Target, phosphoribosyl-ATP diphosphatase: MKKSFLSTQAKEFRKKYNLKSDATRSTRAYQKDLIVEEFKEFLEAEGMLFRHGRNAKEECLKELADLVYVCYQYAENMGWFLDEALDRVHQSNMSKLGEDGKPIYREDGKVLKGPNYKPPTLEDLF

Starting binder, an 83-residue minibinder: RFEDFLIYIRDFMEESPEDGFEPYEEEAASLFEDLELYLTLSDVSKFSPEEKEYLEELRPYYRELKEFRGDDDDDDDFDALFQ

The two are predicted to dock like this:
Amino acid sequence: MKKSFLSTQAKEFRKKYNLKSDATRSTRAYQKDLIVEEFKEFLEAEGMLFRHGRNAKEECLKELADLVYVCYQYAENMGWFLDEALDRVHQSNMSKLGEDGKPIYREDGKVLKGPNYKPPTLEDLF
Amino acid sequence: RFEDFLIYIRDFMEESPEDGFEPYEEEAASLFEDLELYLTLSDVSKFSPEEKEYLEELRPYYRELKEFRGDDDDDDDFDALFQ
Repeated sequence: MKKSFLSTQAKEFRKKYNLKSDATRSTRAYQKDLIVEEFKEFLEAEGMLFRHGRNAKEECLKELADLVYVCYQYAENMGWFLDEALDRVHQSNMSKLGEDGKPIYREDGKVLKGPNYKPPTLEDLF
Repeated sequence: RFEDFLIYIRDFMEESPEDGFEPYEEEAASLFEDLELYLTLSDVSKFSPEEKEYLEELRPYYRELKEFRGDDDDDDDFDALFQ
């Protein structure tokens, strides 16, 4: 099982803030709403990047980090092993490479699945 | 915050050259697409009077952008964003 500082910090936050990690409809809705809120704040900051140099980059990076942070809060509420899931998604994405070890592209630039593609399997992570 | 984003969009649109906003057209479209998504994810009844006022200030710019692009099908009525 892959484990990152992100899952460790999410456990610490939930302990310090006395949050129930019980995967009920109510706690799922709460965590989902936090993800939506941070995504909205990311949209604001990202939209301002075009004309706002260094300060806009710092704010956009902050909002991106907040978004990732609350995704791990959702996973902790569910008891899901998100770090391992991400590693398996990465391995699956790398399995799209052709037999020559290079990406295969569709004409619009989308990466296609090579002959050795393996989808991620996550059924043991919850 | 959201007020700052709305002010940014307004200022971006007001900066357009005399010959229209063709040099910045794709960025303007991107900003309004992001605003549309933001509003879709929001409870607009909770917006402050200031936020609602800034949103109304964007209405003529939204129309200008749609006219410039030559196409405004079914889903893009500015009023629908408040639904």

The target site spans helical residues Val36, Phe39, Lys40, Leu43, Glu44, Glu46, Gly47 and Met48, plus Phe50 and Arg51 in a loop. The binder faces it mainly with its first two helices. All structures and outcomes here are model predictions, not experimental results. Each trial mutates the parent sequence, meaning the best binder so far.

## Trial 1

Q: What does Y8V+L31G do?

A: Predicted binding is much weaker. In the parent sequence, Tyr8 lies against target Gly47, Met48, Arg51 and His52 and hydrogen-bonds to the Arg51 backbone, while Leu31 covers target Gly47. Both side chains shrink, plausibly leaving gaps, and no reliable complex emerges.

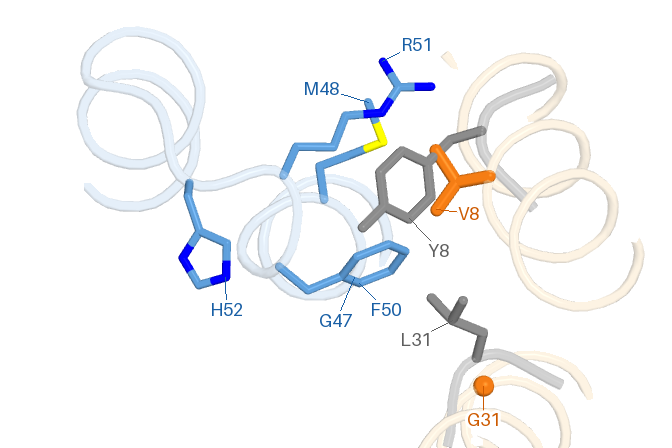
Y8V+L31G near target Gly47, Met48 and Arg51, with old side chains gray, new ones orange and target residues blue. Throughout, dashed lines are the polar contacts of just the one model drawn; only those that persist from model to model count as bonds in the text.

## Trial 2

Q: How does Y8F+Y24A fare?

A: It underperforms in silico. Binder position 8 gives up its hydroxyl, and position 24 loses the ring that rested on target Phe50. The modelled placement is too uncertain to show which matters.

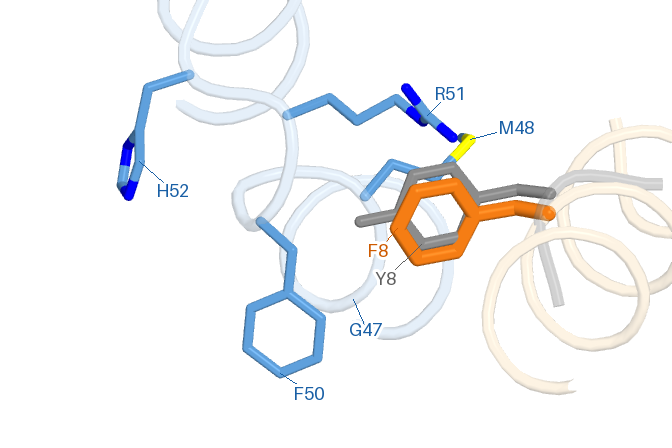
Y8F beside target Met48, Phe50 and Arg51.

## Trial 3

Q: What follows from D34N+L37I?

A: Computed binding goes up sharply. Binder Asp34 sat near the like charge of target Glu46. Neutral Asn34 hydrogen-bonds to that glutamate and to the target's Leu43 backbone. Binder Ile37 keeps target Leu43 but loses Phe39, and binder Leu41 leaves target Val36. Replacing repulsion with hydrogen bonds is the likely gain, though neither mutation is tested alone. This becomes the parent sequence.

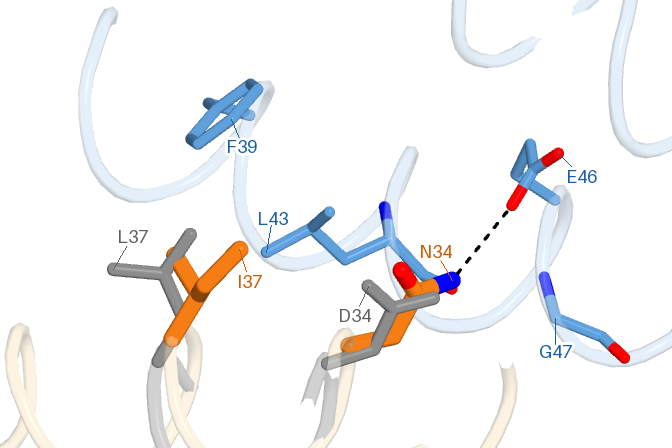
D34N+L37I with target Phe39, Leu43 and Glu46.

## Trial 4

Q: What happens with I37F+L41F?

A: The pair is predicted to impair binding severely. Binder Phe37 only grazes target Leu43, where isoleucine packed, and binder Phe41 trades target Lys40 for Val36 while keeping Phe39. Rigid rings may fit this patch less well than aliphatic side chains.

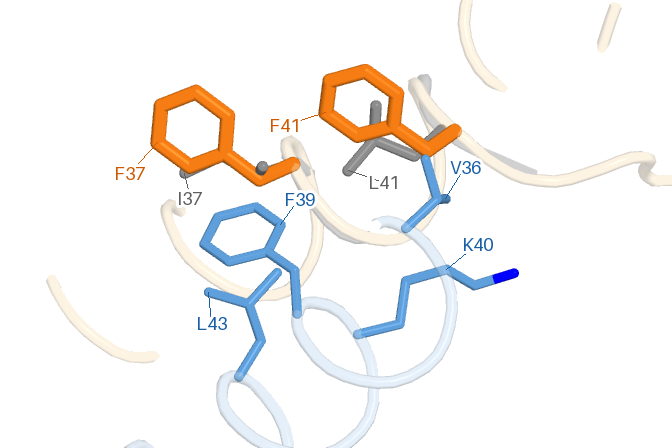
I37F+L41F with target Val36, Phe39, Lys40 and Leu43.

## Trial 5

Q: How does Y8D+Y38F compare?

A: Predicted binding is far weaker. Binder Asp8 still touches target Met48 and hydrogen-bonds to Arg51 through its own backbone, but loses the ring's packing on Arg51. Binder Phe38 stays against target Lys40 and Glu44, lacking the hydroxyl that bonded to Glu44. Either loss could contribute.

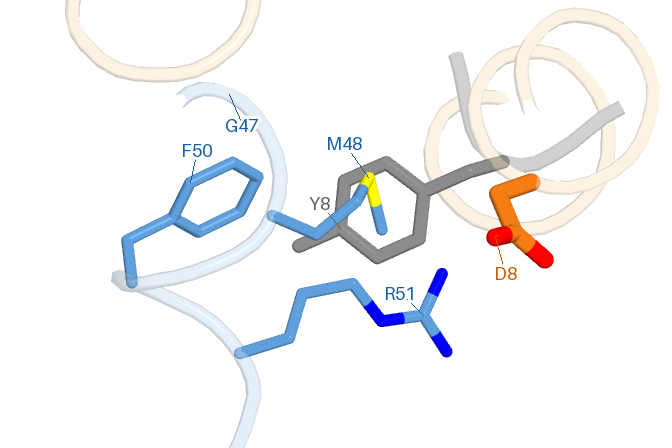
Y8D beside target Met48 and Arg51.

## Trial 6

Q: What is the effect of Y8H+E27Y?

A: Computed binding goes down. Binder His8 keeps target Met48 and Arg51 but drops the hydrogen bond to the Arg51 backbone. Binder Tyr27 stays on target Phe50 and adds a bond to the Gly47 backbone, while binder Arg1 gains a salt bridge to target Glu59. These additions may not offset a smaller, more polar ring at position 8.

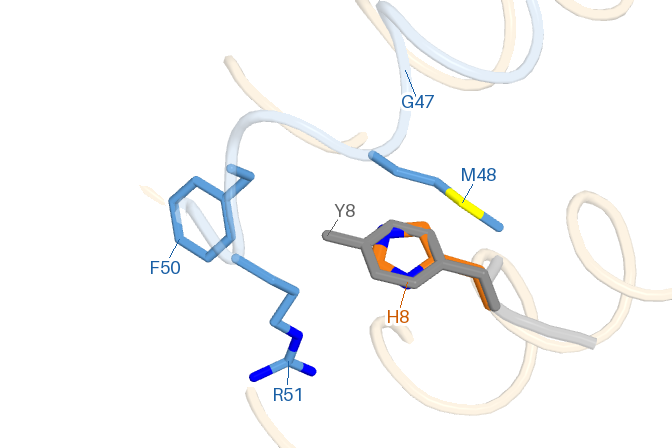
Y8H beside target Met48, Phe50 and Arg51.

## Trial 7

Q: What does Y8F+I9S+F82L do?

A: It outperforms the parent sequence in silico and replaces it. Binder Phe8 lacks tyrosine's hydrogen bond but adds target Phe50 to its Met48 and Arg51 contacts. Binder Ser30 now bonds to the target's Gly47 backbone and touches Phe50, and binder Leu31 shifts from target Gly47 to Phe50.

Binder positions 9 and 82 make no lasting target contact before or after. Closer packing around target Phe50 is a plausible cause, but credit cannot be divided. Trial 2 included Y8F with a different partner and background, so it is no clean comparison.

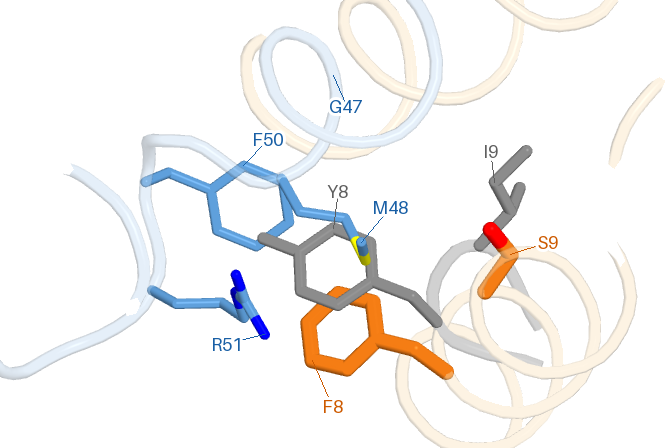
Y8F+I9S near target Gly47, Met48, Phe50 and Arg51.

## Trial 8

Q: How does R1M+Y38R+L41A fare?

A: It is predicted to be very harmful, with no dependable docking. Binder Arg1 only brushed target Glu44, but Tyr38 bonded to it and Leu41 covered target Phe39 and Lys40. Alanine probably cannot fill that space, and arginine brings positive charge toward target Lys40.

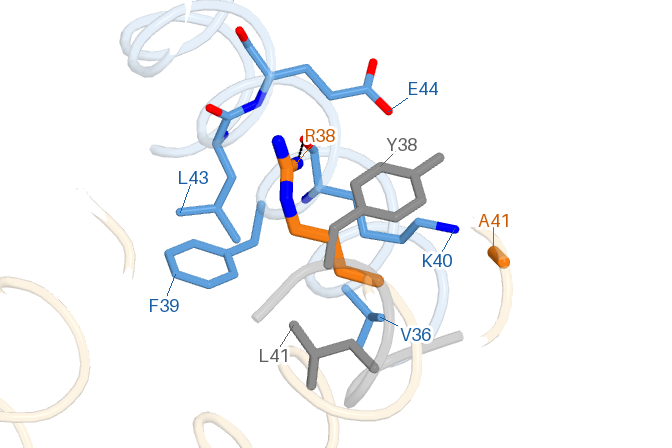
Y38R+L41A with target Phe39, Lys40 and Glu44.

## Trial 9

Q: What follows from F5L+N34D?

A: Computed binding drops steeply, and the binder's position becomes uncertain. F5L removes a ring from against target Glu44 and Met48. N34D restores negative charge where asparagine bonded to target Glu46. This fits the reading of trial 3, though F5L may share the blame.

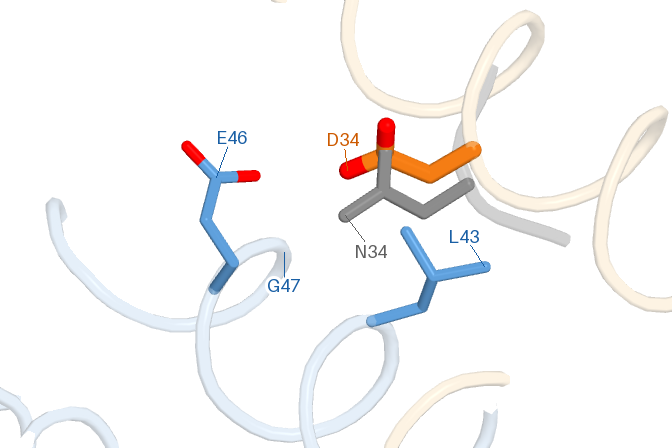
N34D beside target Leu43, Glu46 and Gly47.

## Trial 10

Q: What happens with M13I+T40S?

A: Predicted binding is weaker. Neither binder position holds a steady target contact before or after, yet binder Ser30 loses target Gly47 and Phe50. The effect may be indirect, through helix packing.

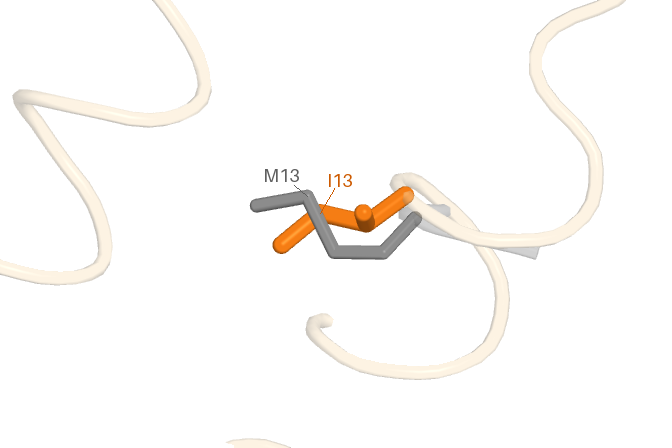
M13I, with no target residue close enough to draw.

## Trial 11

Q: How does R1G+L65F+K66G compare?

A: It underperforms badly in silico. Binder position 1 still only skims target Glu44, and positions 65 and 66 stay off the interface. Binder Ser30 again loses both contacts, while Leu31 regains target Gly47. Glycine or a bulkier ring in the third helix could disturb the fold, but the contacts leave the cause open.

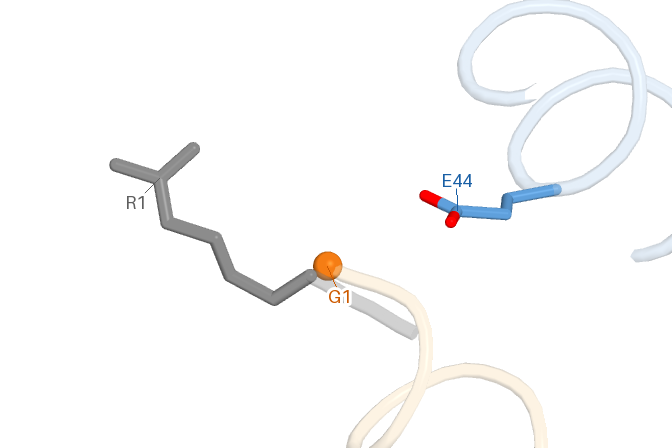
R1G near target Glu44.

## Trial 12

Q: What is the effect of F8I+L31Y?

A: These mutations are predicted to impair binding greatly. Binder Ile8 retains target Met48 and Arg51 but misses Phe50. Binder Tyr31 also leaves Phe50, scarcely reaching target Gly47, and Ser30 disengages. Stripping so much cover from the target's ring probably explains the loss.

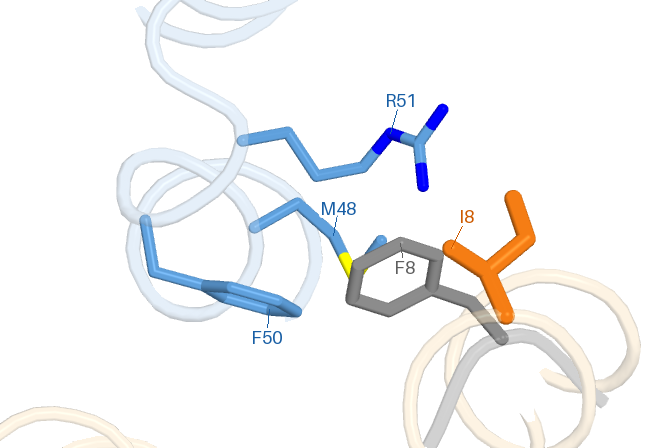
F8I beside target Met48, Phe50 and Arg51.

## Trial 13

Q: What does F2M+F8D do?

A: Predicted binding is much weaker. Binder Met2 keeps a backbone hydrogen bond to target Glu44 but loses the packing there. Binder Asp8 forms a salt bridge with target Arg51 and keeps Met48, yet gives up Phe50, as does binder Ser30. The charge pair apparently cannot repay the lost packing.

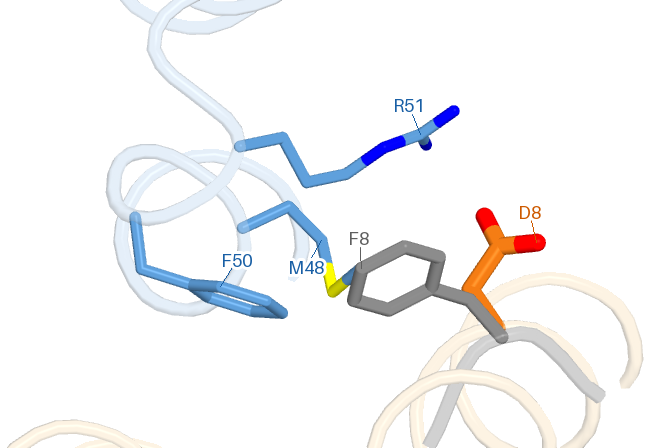
F8D beside target Met48, Phe50 and Arg51.

## Trial 14

Q: How does F8Y+E27H+L41E fare?

A: Computed binding falls a long way. Binder Tyr8 loses target Phe50, although His27 keeps that contact. Binder Glu41 touches target Val36 and bonds to Lys40 through its backbone, but no longer packs against Phe39 or Lys40. Binder Phe5 also leaves target Met48, and Ser30 detaches. A charge on the hydrophobic patch is one likely cost.

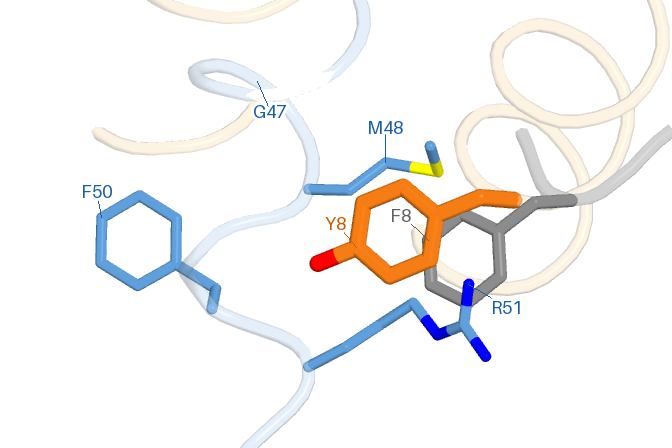
F8Y beside target Met48, Phe50 and Arg51.

## Trial 15

Q: What follows from A28V+Y61L?

A: The pair is predicted to be harmful. Neither binder position steadily touches the target, before or after. Binder Ser30 loses its contacts and Leu31 regains target Gly47, suggesting a shift of the second helix that direct contacts cannot explain.

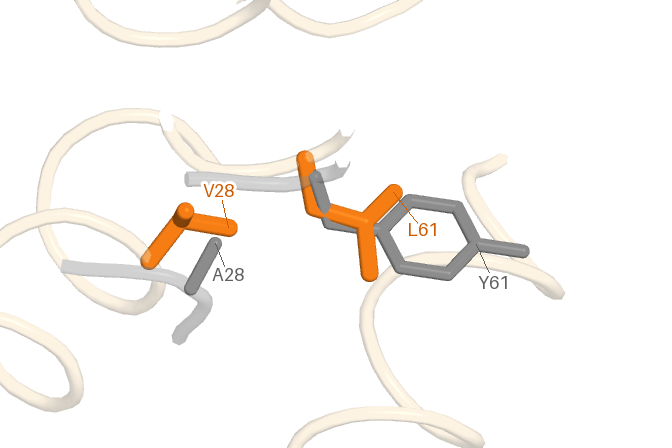
A28V+Y61L, with no target residue near enough to show.

## Trial 16

Q: What happens with F2Y+L41F?

A: Predicted binding is far weaker, and no trustworthy arrangement appears. Binder Phe2 lay against target Glu44, and Leu41 against target Phe39 and Lys40. As in trial 4, a ring at position 41 may fit poorly, but again it comes with another mutation.

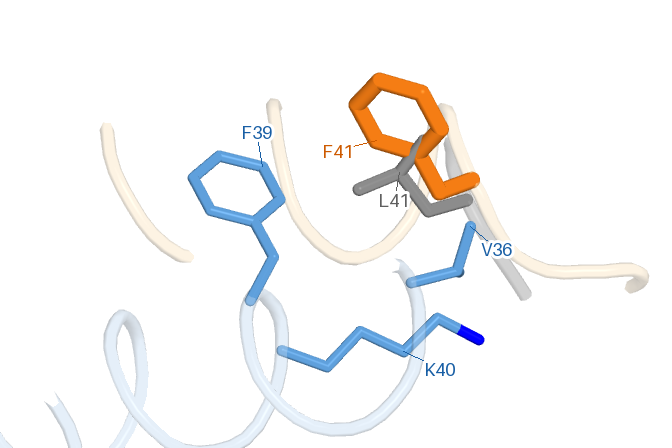
L41F with target Val36, Phe39 and Lys40.

## What the predictions favor

The best design comes from trial 7 and carries Y8F+I9S+D34N+L37I+F82L. Its modelled interface is confident, and its predicted binding is much stronger than the starting binder's.

Final sequence: RFEDFLIFSRDFMEESPEDGFEPYEEEAASLFENLEIYLTLSDVSKFSPEEKEYLEELRPYYRELKEFRGDDDDDDDFDALLQ

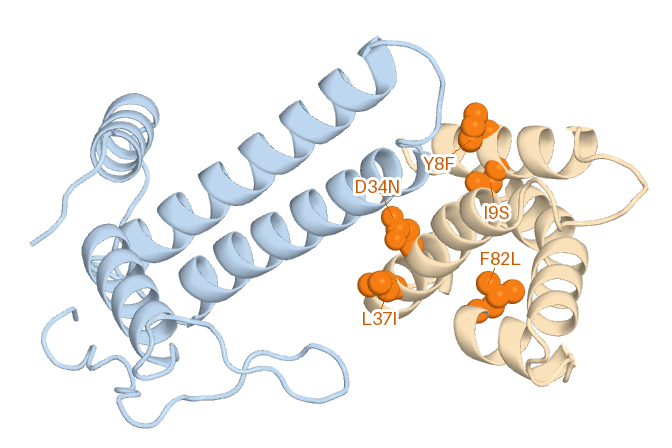
The final complex, with the target pale blue, the binder pale orange and side chains that differ from the start as orange spheres.

The predictions favor enclosing target Phe50 with binder Phe8, Phe12, Glu27, Ser30 and Leu31, with Ser30 also bonding to the target's Gly47 backbone. Beside target Glu46, they favor a neutral hydrogen-bond donor, binder Asn34. Aliphatic binder Ile37 and Leu41 suit target Leu43, Phe39 and Lys40. Binder Phe2, Phe5 and Tyr38 surround target Glu44, with the tyrosine hydroxyl bonding to it, while binder Ser42 bonds to target Lys40.

Because mutations come in groups, each preference is an inference. On the binder, the predictions argue against negative charge at 8, 34 or 41, small side chains at 8 or 41, and rings at 37 or 41. They also counsel care away from the interface, where mutations can dislodge binder Ser30 and weaken computed binding.